# Editing a nanobody against a lipocalin-like protein

The target is a lipocalin-like domain-containing protein from a Bacteroidales bacterium. All structures and outcomes here are computed predictions, not laboratory measurements.

Target: MNPFTKLIFLCSILAIMASSCDDEPIETDPAKAILGKWILIEMRGMGTIKIKPNGSYIEYLKDGIMRRYDALDKEMKYTIYYFADSTLNVRIAYFEEDGTELWQKYLFKFSDKNSILTTDMSPWADAMFDVFVEKRIE

Starting nanobody: QVQLVESGGGLVQAGGSLRLSCAASGSDGSLYFMGWYRQAPGKQRDFLAVILVGGETMYADSVKGRFTISRDNAKNTAYLQMNSLKVEDTAVYYCAASREPHSSIIYWGQGTQVTVSS

This is the structural model for those sequences.
């Protein structure tokens, strides 16, 4: 029995085990796990405030594009993001006059089968709120 | 750009009340949160209260029960009702606001003096 035939036999055993574990695997690549729509449910900083849904959401799209829907103003705004060095990076301002950009860096953590995203900008910012908890919406 | 203008400060006797206003202008959109800080001479700026565009509020423990924050979204204005004022409430009161929850960009007013005399 050559080594390739032994590998095929072992793969058959692994395939049976994989079939018996037919749960959807949890995505481990942040650039894939973040895709979709999220609503803000909690902010932390000077204290904790829980947020009632109001129709606003963040959507992370492919190719580093994201958008925010503001339900109060009924406005969609687009920007860009990327992952680097275990951080999420989001462009928070762009000034067309001189092309200046402001970027915000976040630590991030996915939890609850990637249905909860917690971001933390406290290492780089001193703001009233610096930790954000978002829930994926269907 | 967004400009915040506080008003309503002044001199008041201990036990008295003042109402501060913070009018926002120059924004092409609603402010996600508006809040109040204060700073006494030689001290760090202290958080007092915040109100979100949806009406959710949070207060520092030092002012709970005495201060009430509210907002009028149509006027893009926040209010701080300050009751049972104490001499230690003497400070410059600053309005702060942000357009987005996740942004570190905070707009600040110029401040209004509140002086509480015994």
């Amino acid at each position: 029995m050559n080594p390739f035939t032994k590998l095929i036999f072992l793969c058959s055993i692994l395939a049976i085990m994989a079939s018996s574990c037919d749960d959807e695997p949890i995505e481990t690549d942040p650039a894939k796990a973040i895709l979709g729509k999220w609503i803000l449910i909690e902010m932390r900083g000077m204290g904790t405030i829980k947020i009632k849904p109001n129709g606003s959401y963040i959507e992370y799209l492919k190719d580093g594009i994201m958008r925010r829907y503001d339900a109060l103003d009924k406005e969609m705004k687009y920007t860009i993001y990327y992952f680097a060095d275990s951080t999420l990076n989001v462009r928070i301002a762009y000034f067309e006059e001189d092309g200046t950009e402001l970027w915000q860096k976040y630590l991030f953590k996915f939890s609850d089968k990637n249905s909860i995203l917690t971001t933390d900008m406290s290492p780089w910012a001193d703001a009233m709120f610096d930790v954000f908890v978002e829930k994926r919406i269907e | 750009q967004v400009q915040l203008v506080e008003s309503g400060g002044g001199l008041v006797q201990a036990g008295g009340s003042l109402r501060l206003s913070c009018a926002a202008s120059g924004s092409d959109g609603s402010l996600y949160f508006m809040g109040w800080y204060r700073q006494a001479p030689g001290k760090q700026r202290d958080f007092l209260a915040v109100i979100l565009v949806g009406g959710e509020t949070m207060y520092a423990d030092s002012v709970k029960g005495r201060f009430t924050i509210s907002r009028d979204n149509a006027k893009n204005t926040a209010y701080l009702q300050m009751n049972s004022l104490k001499v230690e409430d003497t400070a410059v009161y600053y309005c702060a606001a942000s357009r987005e929850p996740h942004s570190s960009i905070i707009y600040w007013g110029q401040g209004t003096q509140v002086t509480v005399s015994s």

Residues are numbered sequentially along each chain, not by an antibody scheme. The binder's Phe33, Tyr37, Phe47, Val50 and Met58 gather around the target's Met128–Phe129 loop. CDR1 and CDR2 also reach the target's Leu72–Asp73 loop, while CDR3 lies against its strands. Each variant is compared with the reference, the best design so far.

## Gly54Ser

Problem: Would you expect Gly54Ser to help the binder engage the target?

Solution: No, it should hinder engagement. Neither residue makes steady target contact from this CDR2 position. Nearby, binder Glu56 trades packing on target Ile49 and a hydrogen bond to the Lys52 backbone for a salt bridge with Lys52, suggesting that the loop shifts.

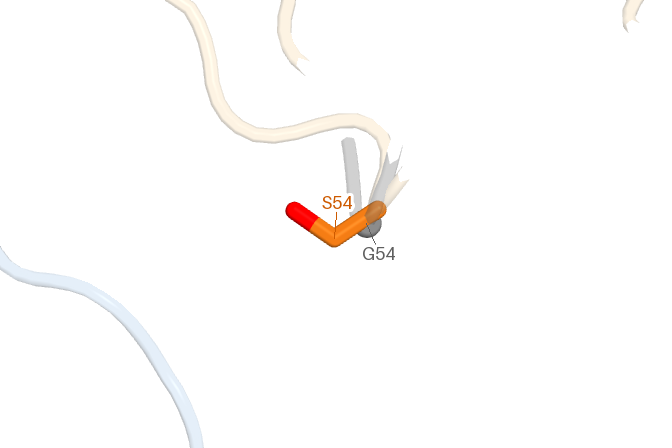
Gly54Ser, with no target residue near enough to draw; close-ups show old side chains gray, new ones orange and target residues blue. Dashes in these pictures mark polar contacts in a single prediction; the text counts only contacts that most of the models share.

## Ser30Arg

Problem: Is Ser30Arg predicted to bind better or worse than the reference?

Solution: Neither; it is about the same. In CDR1, serine hydrogen-bonds to target Asp73 through backbone and side chain. Arginine keeps the backbone bond, forms a salt bridge with Asp73, and packs on target Leu72 while bonding to its backbone. Binder His102 loses target Ile58.

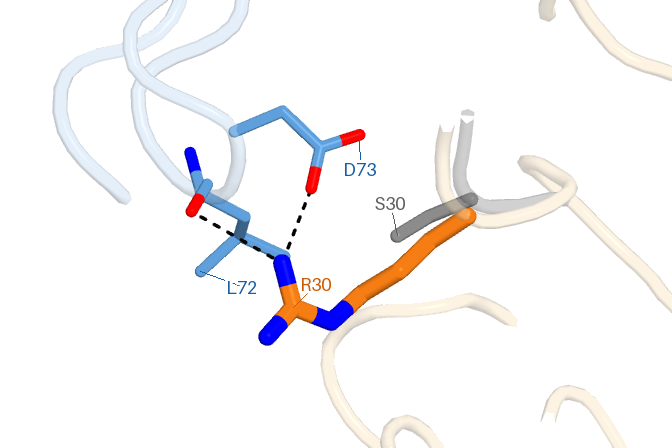
Ser30Arg with target Leu72 and Asp73.

## Asp28Lys

Problem: Does Asp28Lys make the modelled binder stick better?

Solution: No, predicted binding stays roughly where it was. The CDR1 aspartate only grazes target Glu75, and lysine finds no steady partner, so the charge reversal probably lies too far out to matter.

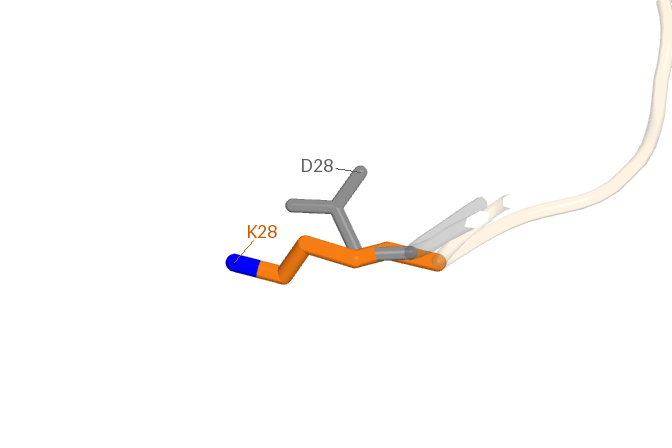
Asp28Lys, with no target residue near enough to draw.

## His102Leu

Problem: Up, down or flat: predicted binding after His102Leu?

Solution: Up, and this variant becomes the reference. The CDR3 histidine packs on target Ile58, Arg68, Phe132 and Glu134, hydrogen-bonding to Arg68 and Glu134. Leucine retains only Phe132 and a backbone bond to target Tyr106, but adds target Leu40. Hydrophobic fit seems to outweigh polar bonds, which must repay the cost of shedding water.

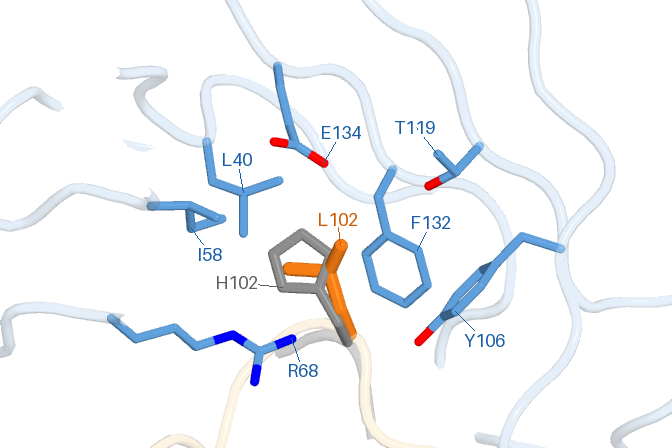
His102Leu with target residues including Leu40, Arg68, Phe132 and Glu134.

## Gly54Ser with binder Leu102

Problem: Is the target predicted to be held less tightly after Gly54Ser on this reference?

Solution: Yes, less tightly. Glycine brushes target Leu72, whereas serine has no steady contact. That difference explains little; perhaps CDR2 needs a backbone shape that glycine adopts more easily.

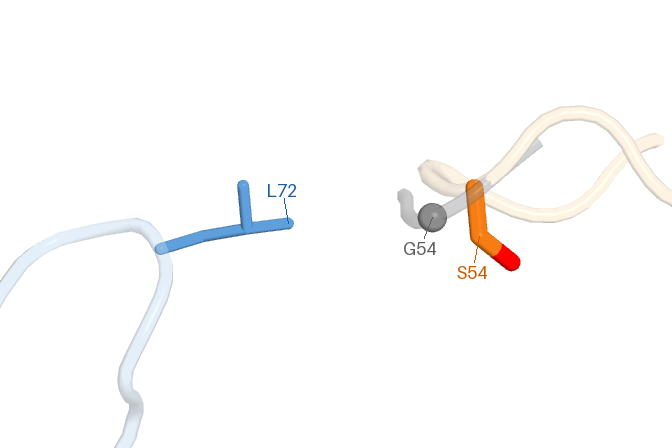
Gly54Ser with target Leu72.

## Tyr32Arg

Problem: Should Tyr32Arg help engagement?

Solution: No, it should hinder it greatly. This CDR1 position gives up packing on target Met43 for a salt bridge with target Asp70 and packing on Leu72. Binder Phe47 and Val50 lose target Met128, and binder Leu52 loses target Ile51. New contacts form elsewhere, including binder Phe33 on Met43, but apparently cannot repay the disturbed hydrophobic packing.

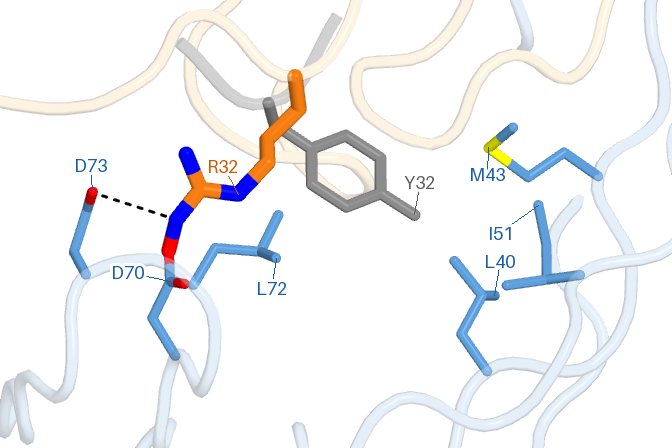
Tyr32Arg with target residues including Met43, Asp70 and Leu72.

## Ser30Asn

Problem: Does Ser30Asn bind better or worse in the prediction?

Solution: About the same. Asparagine reproduces serine's backbone and side-chain hydrogen bonds to target Asp73, which seems content with various donors.

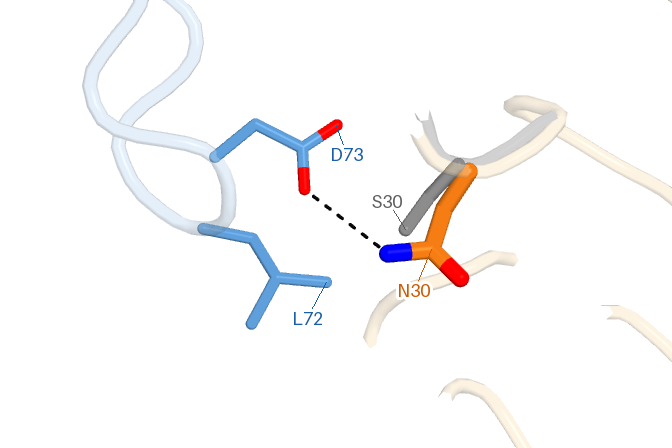
Ser30Asn with target Leu72 and Asp73.

## Gly35Tyr

Problem: Is Gly35Tyr expected to make the binder stick better?

Solution: No, predicted binding worsens. Tyrosine packs on target Met128, which the CDR1 glycine only skims. However, binder Phe33 and Val50 lose Met128, and binder Tyr32 loses target Met43. Although Phe33 picks up Met43 and binder Met58 gains target Ile49, the ring probably crowds its neighbours.

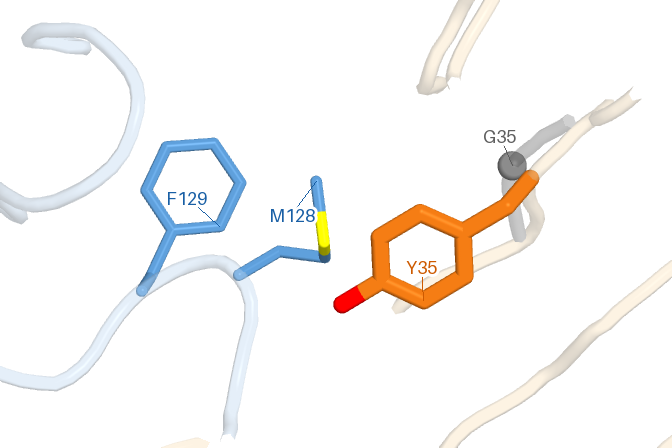
Gly35Tyr with target Met128 and Phe129.

## Ser104Ala

Problem: Does predicted binding rise, fall or hold after Ser104Ala?

Solution: It falls. Both residues pack on target Met121 from CDR3, but alanine lacks the hydroxyl that bonds to target Gln104, the likely cause. Binder Met58 also loses target Met46.

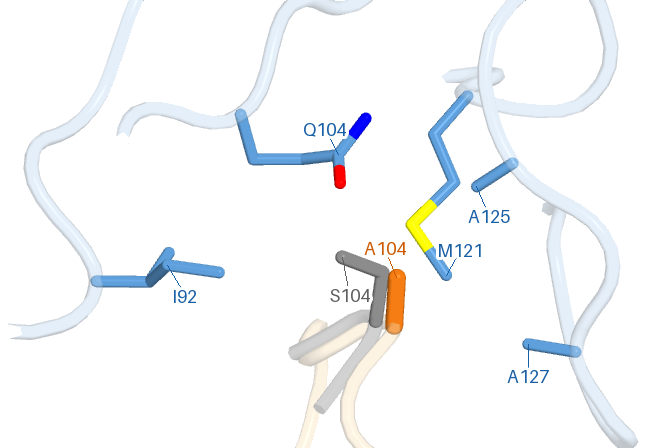
Ser104Ala with target residues including Gln104 and Met121.

## Ile105Met

Problem: Will the modelled grip loosen after Ile105Met?

Solution: Yes, it loosens. The CDR3 isoleucine packs on the target's Ile92 and Leu102, while methionine keeps only the latter. A branched side chain seems to cover this patch better than a flexible, linear one.

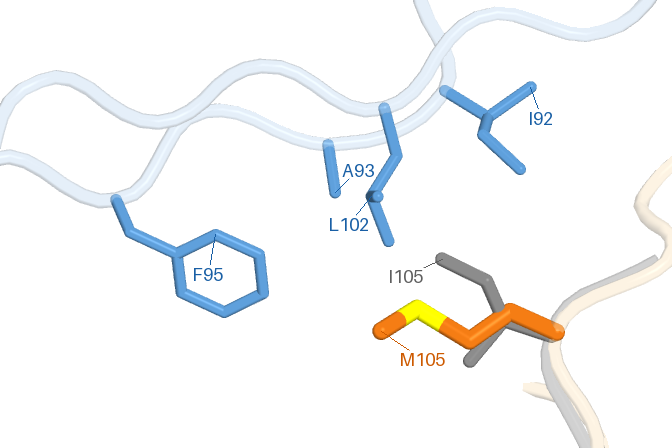
Ile105Met with target residues including Ile92 and Leu102.

## Leu102Val

Problem: Would you expect Leu102Val to aid engagement?

Solution: No, it should hinder it severely. Valine keeps target Phe132 and the backbone bond to Tyr106 but misses Leu40, as histidine does. Binder Phe47 also loses target Met128. Hydrophobicity alone seems insufficient without leucine's reach.

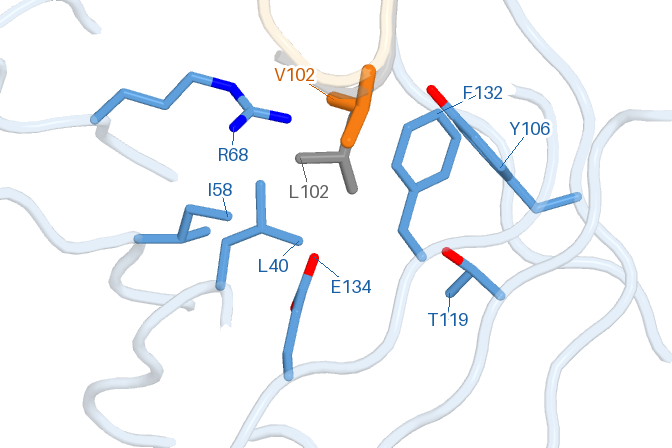
Leu102Val with target residues including Leu40, Tyr106 and Phe132.

## Val50Asn

Problem: Is predicted binding better or worse with Val50Asn?

Solution: Far worse. The CDR2 valine packs on target Met128 and Phe129. The variant cannot be placed reliably, so its contacts are unknown, but a polar amide plausibly suits this greasy spot poorly.

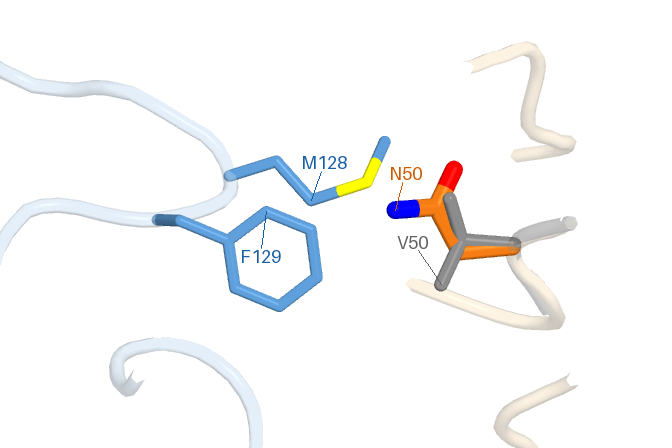
Val50Asn laid onto the reference's pose, with target Met128 and Phe129.

## Val50Leu

Problem: Does Val50Leu make the modelled binder stick better?

Solution: No, predicted binding is much worse. Leucine keeps target Phe129 but loses Met128, as does binder Phe47. Taken with asparagine, this suggests the site needs valine's compact shape as well as its nonpolar character.

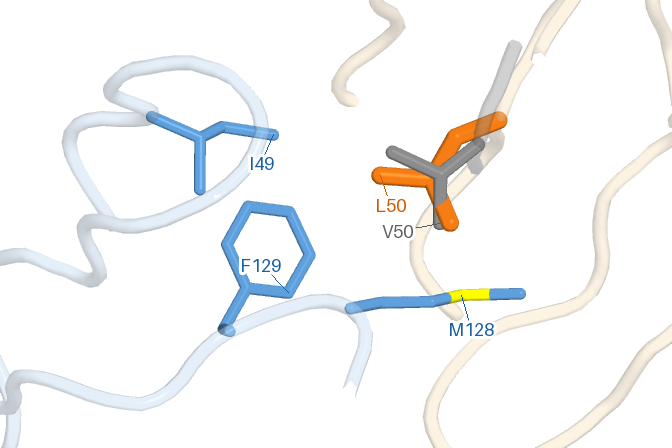
Val50Leu with target Ile49, Met128 and Phe129.

## Phe33Tyr

Problem: Up, down or flat: computed binding after Phe33Tyr?

Solution: Up, and the edit joins His102Leu in the reference. Either CDR1 ring packs on target Met128 and Phe129. The added hydroxyl shows no new bond to the target, so the contacts leave the gain unexplained.

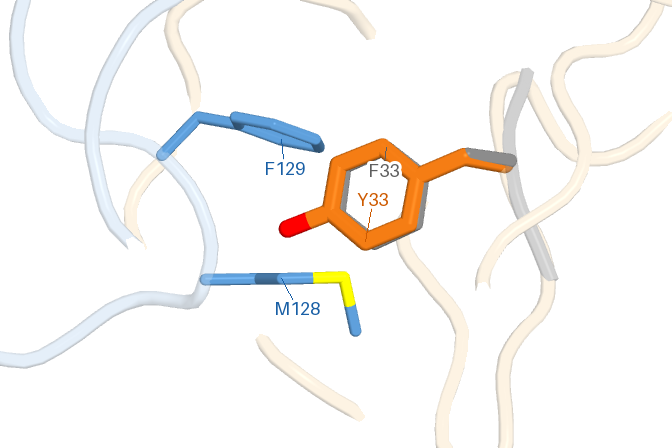
Phe33Tyr with target Met128 and Phe129.

## Ser30Arg with binder Tyr33 and Leu102

Problem: Is the target expected to be bound less tightly after Ser30Arg on this reference?

Solution: No, about equally tightly. Arginine keeps the backbone bond to target Asp73 and replaces serine's side-chain bond with a salt bridge. Water may screen the charges, making this an even trade.

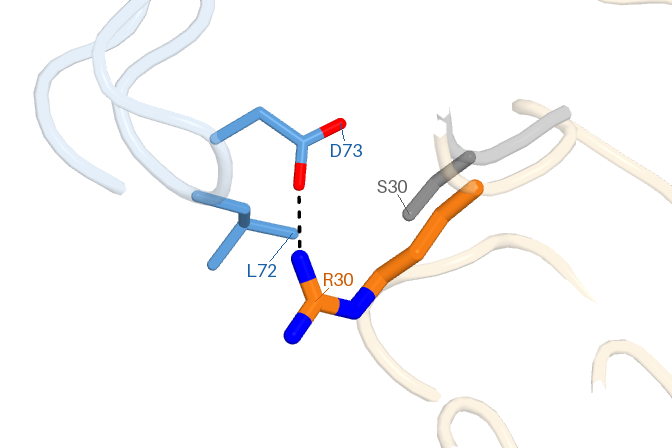
Ser30Arg with target Leu72 and Asp73.

## Val53Asn

Problem: Should Val53Asn help the binder engage the target?

Solution: Yes, it should, and the edit is kept. Asparagine preserves the CDR2 valine's packing on target Leu72 and adds a hydrogen bond to target Asp70. The gain probably comes from adding a polar partner without sacrificing packing.

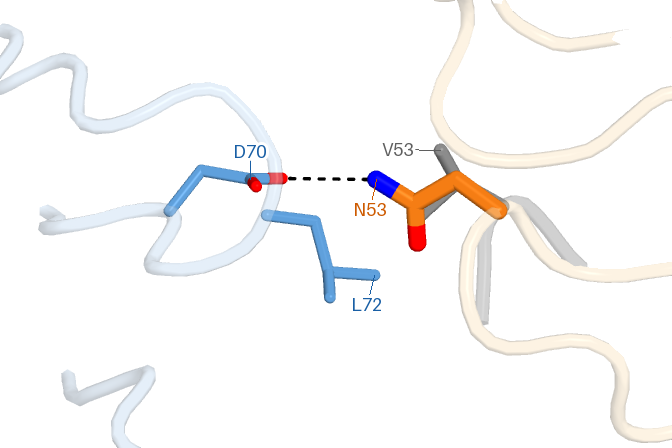
Val53Asn with target Asp70 and Leu72.

## The resulting design

The best design carries Phe33Tyr, Val53Asn and His102Leu. It is predicted to bind far better than the start, with a confidently modelled interface.

Final nanobody: QVQLVESGGGLVQAGGSLRLSCAASGSDGSLYYMGWYRQAPGKQRDFLAVILNGGETMYADSVKGRFTISRDNAKNTAYLQMNSLKVEDTAVYYCAASREPLSSIIYWGQGTQVTVSS

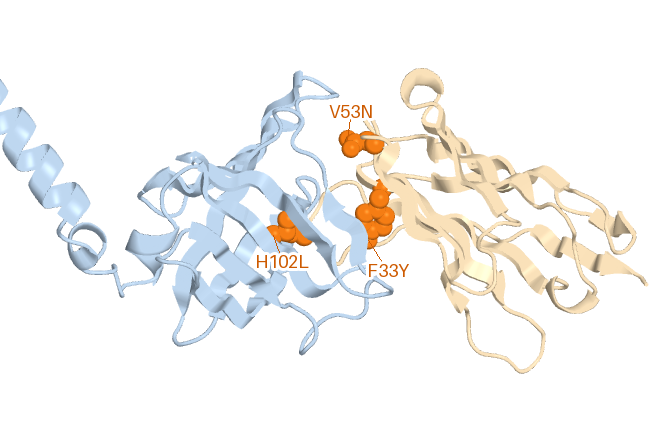
The final complex, target pale blue and binder pale orange, with side chains that differ from the start as orange spheres.

## What this target wants

The predictions favor close hydrophobic packing around the target's Met128 and Phe129, with tyrosine at binder position 33, compact valine at 50 and glycine leaving room at 35. Binder Tyr37, Phe47 and Met58 complete this surface, though their alternatives are untested.

They also favor binder Tyr32 against target Met43, leucine at binder position 102 reaching target Leu40 and Phe132, and binder Ile105 against target Ile92. Small polar side chains suit binder positions 53 and 104, where asparagine meets target Asp70 and serine meets target Gln104. Binder position 54 prefers glycine to serine, while 28 and 30 tolerate the edits tried.

What the predictions disfavor is crowding the target's Met128, putting a polar group at binder position 50, shortening the side chain at binder position 102, or trading established packing for a salt bridge.